Student: The target is a heme-binding protein. Where does this antibody Fv sit on it?

Target: MKYSDRLNLADARRVARAAEEEALRHGWPMVIAVVDSGAHLVLQQRLDGAQLGSHDVARQKAETAVRFRRPTRVFEEAVTQGGLHLRLLGMTNLVPLDGGIPLIRDGAVVGAIGVSGMRSDQDAQVAQAGADALPATESPTGL

Starting Fv: VH: QVQLVQSGAEVKKPGASVKVSCKAFGYTFTYNFMHWVRQAPGQGLEWVGWIYPNFGLPNYAQKFQGRVTMTRDTSISTAYMELSRLRSDDTAVYYCAREARRPRRLLIWGQGTMVTVSS VL: DIQMTQSPSSVSASVGDRVTIACRASESVYDVLNWYQQRPGKAPQLLIYAADNLESGVPSRFSGSGSGTDFTLTINSLQPEDFATYYCQQQRSYPLTFGGGTKLEIK

Folding the sequences together gives this model.
């Protein structure tokens, strides 16, 4: 799988909006982060009531998902298995917590969404709502 | 339409291996988790594991660790489950099931593949 | 592993009856519990997810309730097509585990 740098702010806003709507539908106070293919933050929202610890964790889940081009669920489940997988806990570039999902367009990773604030499965559900809203083609710029 | 079509029934002797295929239609195979679940005759359902097709990353139930291998071919949207060192108590119908995304649940199931292990 | 216990293992009922099936988890699964219907010779089919949500296309006579460790599937006004085996399944943690099943038979 390859990277593409074709994620703009309009795309990120649509992704974040869909994630926010899913969180609000359930009354889940969360932080939502969207990063580009270079793992640089494009947009971050903290819903009212979200715990401060979720601020960095949401961004770190997004960074992990884009850097490894896979849902962070894979790392959470690896750690749950134990044994040699526990070495993941020592990595500073990886958060082994579900809730990070790559944003994929036309077979390429254009960024990722990360969500934190509730159980990791609820975080991932909100992240998936955002990822599902990524437009099939890059959104026009406002310029 | 979304569906999963599995390979046909297999009869094997103890100690052999079996490889079951599951071809996906009507959705993006690469980015959706695929599960394998088995059911011995007259018995309940038992989770075997899942695979994330994008990188071929599996997660196996501990009971099957060391005997099961899950793979895929993304070019033909097909998942595989291979079970080695077969025993008579491996006789079961083996299902593939695609996980739905919001929330997670086993929504789309293959028709099942009967694997019979007898001497 | 989270053990799922279903009761009863079988039940006989008539068309139009109300049937209740129980599922108990050995530890909390929050609301992350699904219910499946399996007709003879067929693959399981999802009925209810996250304890109490009907999957699209499932008749409203099916309902789920519960949270934590104790869950219930209820079928109101049984129809002929409802005679099948029902399984609960937790999806909180791996391995995914299923209840032993409840066979619902006519009469």
């Amino acid at each position: 799988m390859k990277y593409s740098d074709r994620l703009n702010l309009a795309d990120a806003r649509r992704v974040a909006r869909a994630a926010e709507e899913e969180a609000l539908r359930h009354g889940w106070p969360m932080v939502i982060a969207v990063v580009d293919s270079g793992a640089h933050l494009v947009l971050q929202q903290r819903l009212d009531g979200a715990q401060l610890g979720s601020h960095d964790v949401a961004r770190q889940k997004a960074e992990t998902a884009v850097r490894f081009r896979r849902p962070t669920r894979v790392f959470e489940e690896a750690v749950t298995q134990g044994g040699l997988h526990l070495r993941l806990l020592g990595m500073t570039n990886l958060v082994p917590l579900d809730g990070g999902i790559p944003l994929i367009r036309d077979g390429a990773v254009v960024g990722a969404i990360g969500v934190s604030g509730m159980r990791s499965d609820q975080d991932a559900q909100v992240a998936q709502a955002g990822a599902d809203a990524l437009p099939a083609t890059e959104s026009p710029t406002g310029l | 339409q979304v569906q999963l079509v599995q390979s046909g029934a297999e009869v094997k002797k103890p100690g052999a291996s079996v490889k079951v295929s599951c071809k996906a239609f009507g959705y993006t195979f690469t980015y959706n988790f695929m599960h394998w679940v088995r059911q011995a005759p007259g018995q309940g359902l038992e989770w075997v594991g899942w695979i994330y097709p994008n990188f071929g990353l599996p997660n196996y139930a501990q009971k099957f660790q060391g005997r099961v291998t899950m793979t895929r071919d993304t070019s033909i949207s097909t998942a595989y489950m291979e079970l080695s060192r077969l025993r008579s108590d491996d006789t079961a119908v083996y299902y593939c099931a695609r996980e739905a995304r919001r929330p997670r649940r086993l929504l789309i199931w293959g028709q099942g593949t009967m694997v019979t292990v007898s001497s | 592993d989270i053990q799922m216990t279903q009761s009863p293992s079988s039940v006989s009922a008539s068309v139009g009856d109300r049937v209740t099936i129980a599922c108990r988890a050995s530890e909390s699964v929050y609301d992350v519990l699904n219910w499946y219907q399996q007709r003879p010779g067929k693959a399981p089919q999802l009925l209810i997810y996250a304890a109490d949500n009907l999957e699209s296309g499932v008749p409203s006579r099916f309902s789920g309730s519960g949270s934590g460790t104790d869950f219930t599937l209820t079928i109101n006004s049984l129809q002929p097509e409802d005679f099948a085996t029902y399984y609960c399944q937790q999806q909180r943690s791996y391995p995914l585990t299923f209840g032993g099943g409840t066979k619902l038979e006519i009469k």

Tutor: On a charged surface of helices and loops, including target Arg70, Arg73, Glu77, Asp98, Arg119 and Asp132. Antibody residues always carry a VH or VL label here, and numbering is sequential along each chain. All structures and binding outcomes are computed, not measured, and may be mistaken.

Student: With the start as the reference, what do VH tyrosine 52 to tryptophan and VH proline 58 to threonine do?

Tutor: This mutant far outperforms the start in silico and becomes the reference. The larger ring of VH Trp52 keeps the contact with Pro71 and also reaches Ile104, which VH Tyr31 releases. VH position 58 makes no lasting contact either way. Broader hydrophobic packing may help, but the two effects cannot be separated.

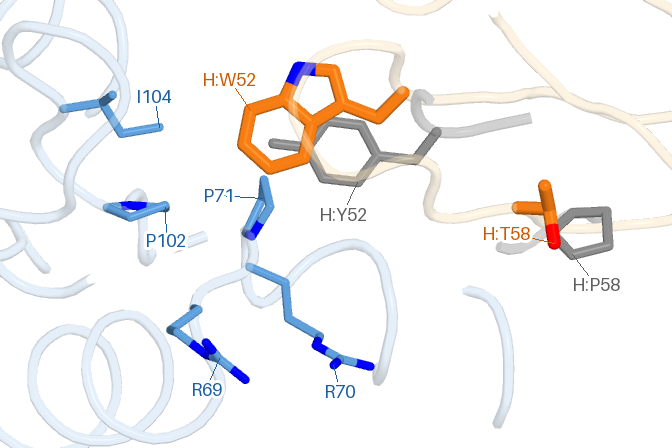
VH tyrosine 52 to tryptophan and proline 58 to threonine near Pro71 and Ile104, with old side chains gray, new ones orange and target residues blue. Only one of the repeated predictions is pictured each time, with dashes for its possible hydrogen bonds; the text counts only contacts that most of the models share.

Student: What about VH phenylalanine 55 to proline with VH arginine 104 to valine?

Tutor: It underperforms badly in silico, with no reliable placement on the target. In the reference, VH Phe55 lies against Met1, Arg69 and Ile104, while VH Arg104 forms a salt bridge with Asp98. Losing either the ring or the charge could be responsible.

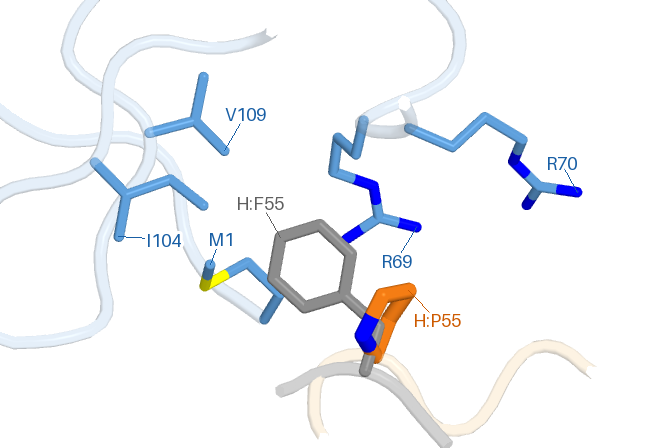
VH phenylalanine 55 to proline, overlaid on the reference pose near Met1, Arg69 and Ile104.

Student: And VH phenylalanine 33 to glutamine with VL valine 32 to histidine?

Tutor: In silico, it underperforms by a wide margin. VH Gln33 trades ring packing against Arg73 for a hydrogen bond, and VL His32 bonds to Arg119 and Asp121, which valine only grazed. But the antibody shifts and VH Trp52 leaves Ile104, so the new bonds apparently fail to compensate.

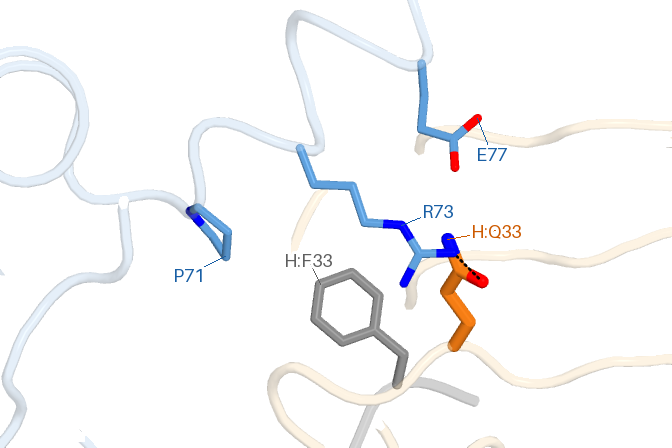
VH phenylalanine 33 to glutamine beside Pro71, Arg73 and Glu77.

Student: How do VH asparagine 59 to aspartate and VL tyrosine 94 to phenylalanine fare?

Tutor: They roughly match the reference in silico, so it stays. VH Asp59 loses hydrogen bonds to Glu77 and Gln81. VL Phe94 lacks the hydroxyl but rests against Arg73 and Glu77, with a backbone hydrogen bond to the latter. The lost bonds seem dispensable.

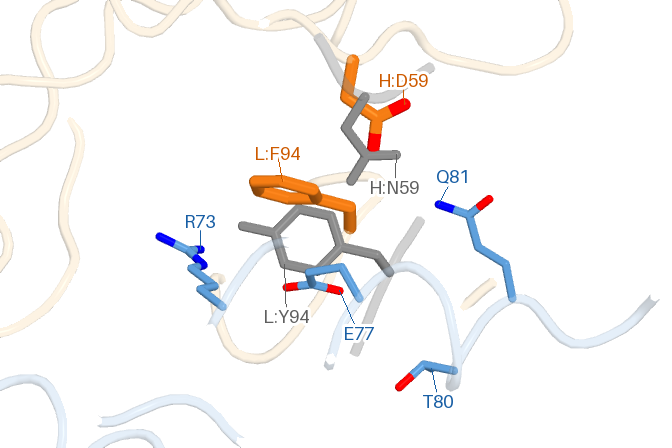
VL tyrosine 94 to phenylalanine and VH asparagine 59 to aspartate near Arg73, Glu77 and Gln81.

Student: VH arginine 102 to valine with VL valine 32 to glutamine?

Tutor: That pair greatly underperforms in silico. VH position 102 gives up its Asp132 salt bridge and its packing against Gln128 and Ala129, meeting Gln125 instead. VL Gln32 finds no stable partner, and the pose moves.

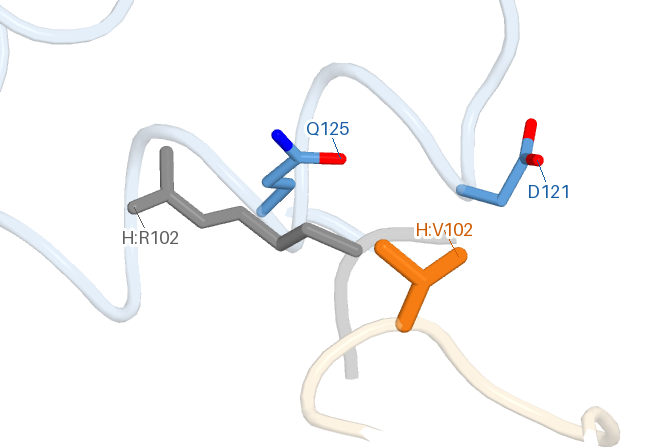
VH arginine 102 to valine near Asp121 and Gln125, with the old binder overlaid on the new pose.

Student: What of VH phenylalanine 33 to arginine and VH arginine 104 to tyrosine?

Tutor: The mutant underperforms severely in silico, and its position is uncertain. It removes the charge that pairs with Asp98 and puts a positive charge where a ring met Arg73, which may cause repulsion.

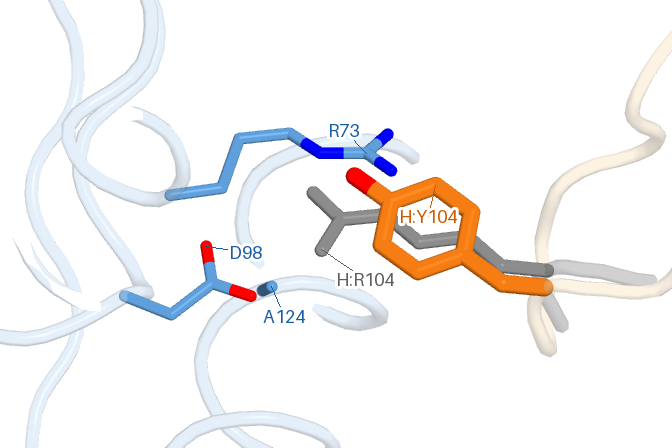
VH arginine 104 to tyrosine, overlaid on the reference pose near Arg73 and Asp98.

Student: And VH arginine 104 to asparagine with VL tyrosine 94 to lysine?

Tutor: It heavily underperforms in silico, without a trustworthy pose. Asparagine cannot form the Asp98 salt bridge, and lysine lacks the ring that lay against Glu77. Either loss might matter.

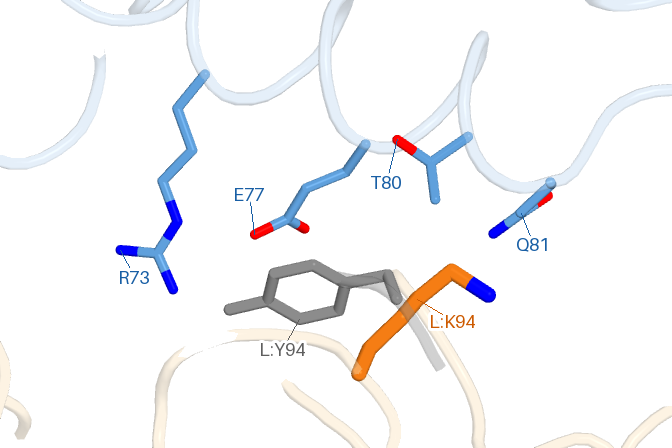
VL tyrosine 94 to lysine near Arg73 and Glu77.

Student: What happens with VH glutamate 99 to glutamine and VL tyrosine 94 to phenylalanine?

Tutor: They underperform sharply in silico, and no dependable pose emerges. Since VL Phe94 is tolerated in another pairing, suspicion falls on VH Gln99. It keeps glutamate's shape but lacks the charge for the salt bridge with Arg73.

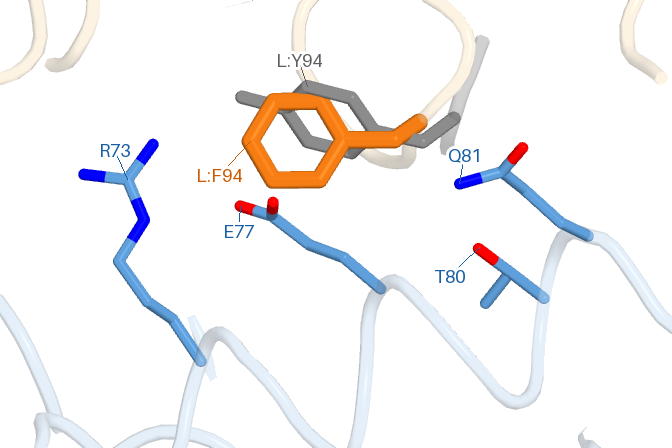
VL tyrosine 94 to phenylalanine, overlaid on the reference pose near Arg73 and Glu77.

Student: VH phenylalanine 33 to tryptophan with VH phenylalanine 55 to glutamate?

Tutor: This one outperforms the reference in silico and replaces it. VH Trp33 covers Val74 as well as Arg73, while VH Glu55 exchanges packing against Met1, Arg69 and Ile104 for a salt bridge with Arg70. The pose shifts, and VH Arg104 gains a bridge to Glu77. The wider ring and the matched charge may both contribute.

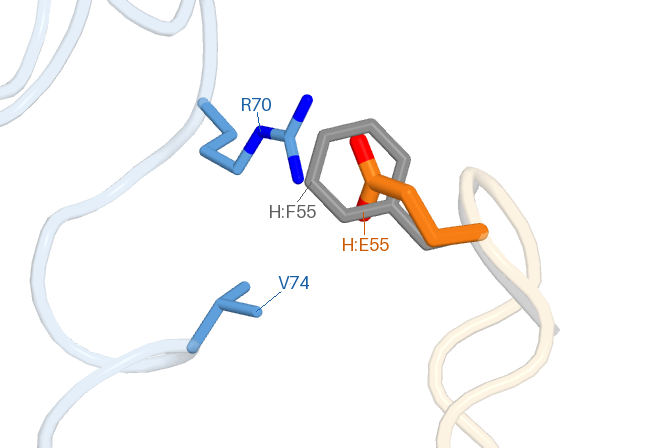
VH phenylalanine 55 to glutamate near Arg70 and Val74, with the old binder overlaid on the new pose.

Student: How about VH leucine 57 to asparagine and VH arginine 102 to glutamate?

Tutor: In silico, the pair underperforms. VH Glu102 loses the Asp132 bridge and sits near Asp98, where like charges probably repel. VH position 57 only brushes the target before and after.

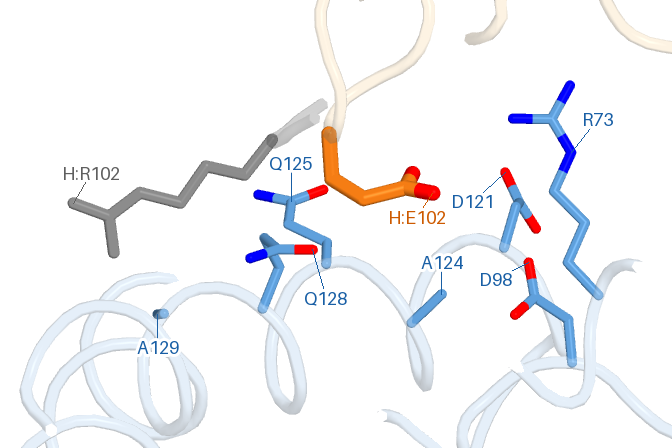
VH arginine 102 to glutamate among Asp98, Gln125, Gln128 and Asp132.

Student: And VH arginine 101 to tyrosine with VH arginine 104 to proline?

Tutor: It underperforms by a long way in silico. VH Tyr101 keeps the Gln128 contact, adds packing and hydrogen-bonds to Asp98. However, VH Pro104 loses touch with the target, and the missing bridges to Glu77 and Asp98 plausibly outweigh those gains.

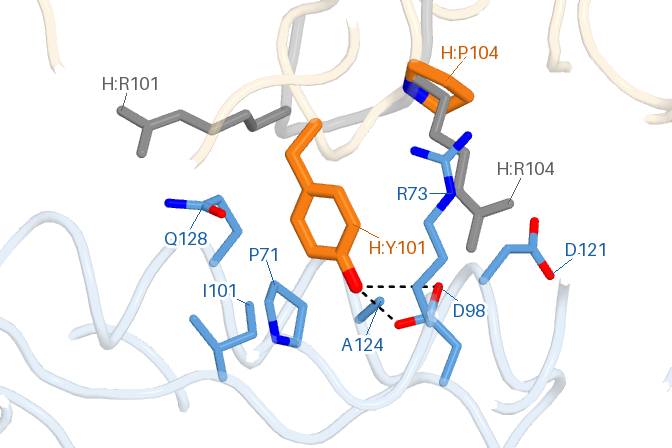
VH arginine 101 to tyrosine and arginine 104 to proline near Arg73, Asp98 and Gln128.

Student: What do VH arginine 102 to glycine and VH leucine 107 to aspartate give?

Tutor: A mutant that outperforms in silico and becomes the reference. The contacts do not explain why. VH Gly102 surrenders the Asp132 bridge and only skims Gln125 and Gln128, while VH position 107 has no persistent contact in either form.

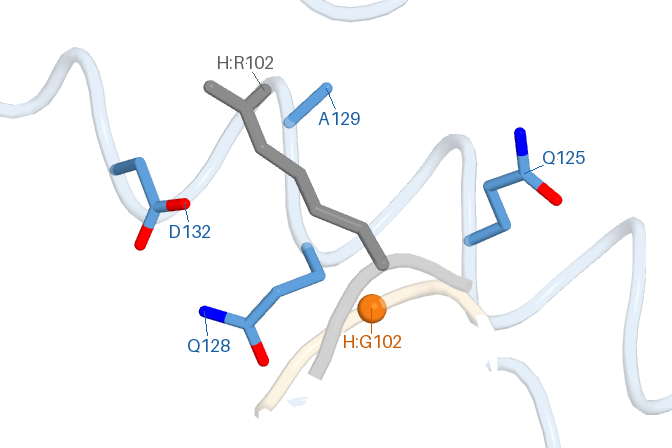
VH arginine 102 to glycine near Gln125, Gln128 and Asp132.

Student: VH asparagine 59 to aspartate with VL aspartate 31 to threonine?

Tutor: This combination underperforms in silico. VH Asp59 packs more closely against Gln81, but VL Thr31 loses the salt bridge to Arg119. That loss is the likelier cause, as VH Asp59 is tolerated in an earlier mutant.

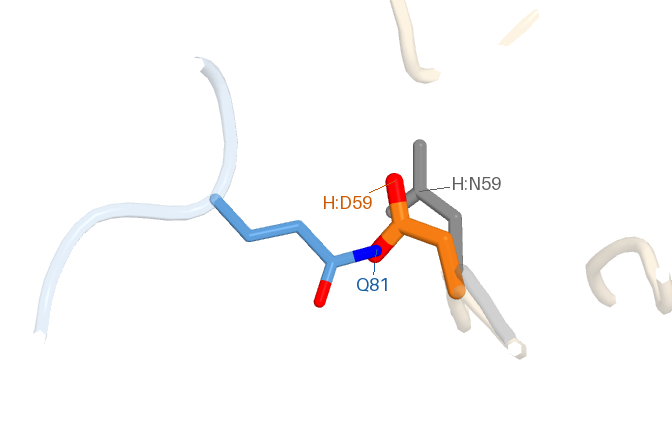
VH asparagine 59 to aspartate beside Gln81.

Student: And VH glutamate 55 to aspartate with VH glycine 102 to alanine?

Tutor: Together they underperform in silico. The shorter VH Asp55 keeps the Arg70 bridge but loses the packing against it, while VH Ala102 settles against Gln128. Shorter reach or reduced loop flexibility could be the cost.

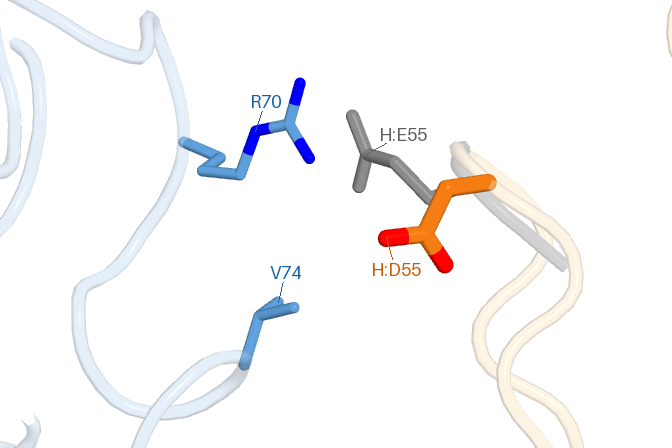
VH glutamate 55 to aspartate near Arg70 and Val74.

Student: What about VH arginine 101 to serine and VH arginine 104 to serine?

Tutor: The mutant drastically underperforms in silico and cannot be placed with confidence. Small, neutral serines presumably cannot replace the bridges from VH Arg101 to Asp132 and from VH Arg104 to Glu77 and Asp98.

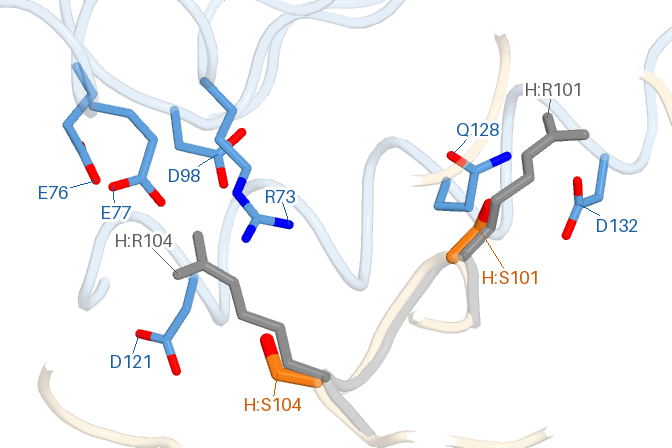
VH arginines 101 and 104 to serine, overlaid on the reference pose near Glu77, Asp98 and Asp132.

Student: Which design comes out best overall?

Tutor: The one carrying VH Trp33, Trp52, Glu55, Thr58, Gly102 and Asp107, with VL unchanged. It far outperforms the start in silico, with a confidently predicted interface.

Final Fv: VH: QVQLVQSGAEVKKPGASVKVSCKAFGYTFTYNWMHWVRQAPGQGLEWVGWIWPNEGLTNYAQKFQGRVTMTRDTSISTAYMELSRLRSDDTAVYYCAREARGPRRLDIWGQGTMVTVSS VL: DIQMTQSPSSVSASVGDRVTIACRASESVYDVLNWYQQRPGKAPQLLIYAADNLESGVPSRFSGSGSGTDFTLTINSLQPEDFATYYCQQQRSYPLTFGGGTKLEIK

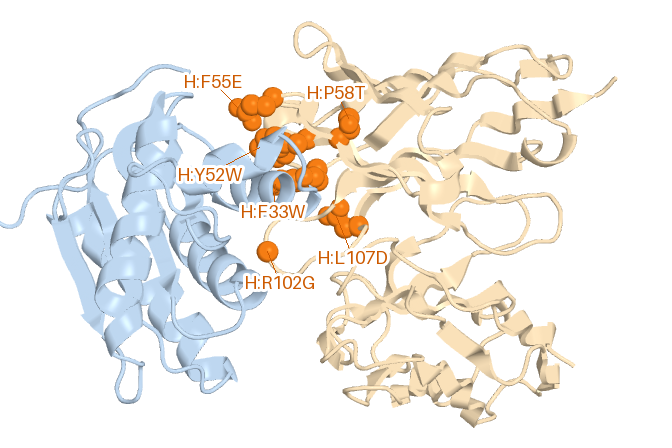
The final complex, with the target pale blue, the binder pale orange and side chains that differ from the start as orange spheres.

Student: So what does this target want from a binder?

Tutor: The predictions favor complementary charges: VH Glu99 for Arg73, VH Glu55 for Arg70, VL Asp31 for Arg119, VH Arg101 for Asp132, and VH Arg104 for Glu77 and Asp98. Around these they favor aromatic rings, with VH Trp33 and VH Trp52 over Pro71, Arg73 and Val74, and VH Trp50 and VL Tyr94 against Glu77. Glycine at VH 102 does well alongside VH Asp107.

Because the mutations come in pairs, individual roles remain inferences. Still, the predictions argue against neutralizing VH Glu99 or VL Asp31, removing the ring at VH 33, or placing an acid near Asp98. Most consistently, they favor keeping VH Arg104, since every mutant that replaces it greatly underperforms in silico.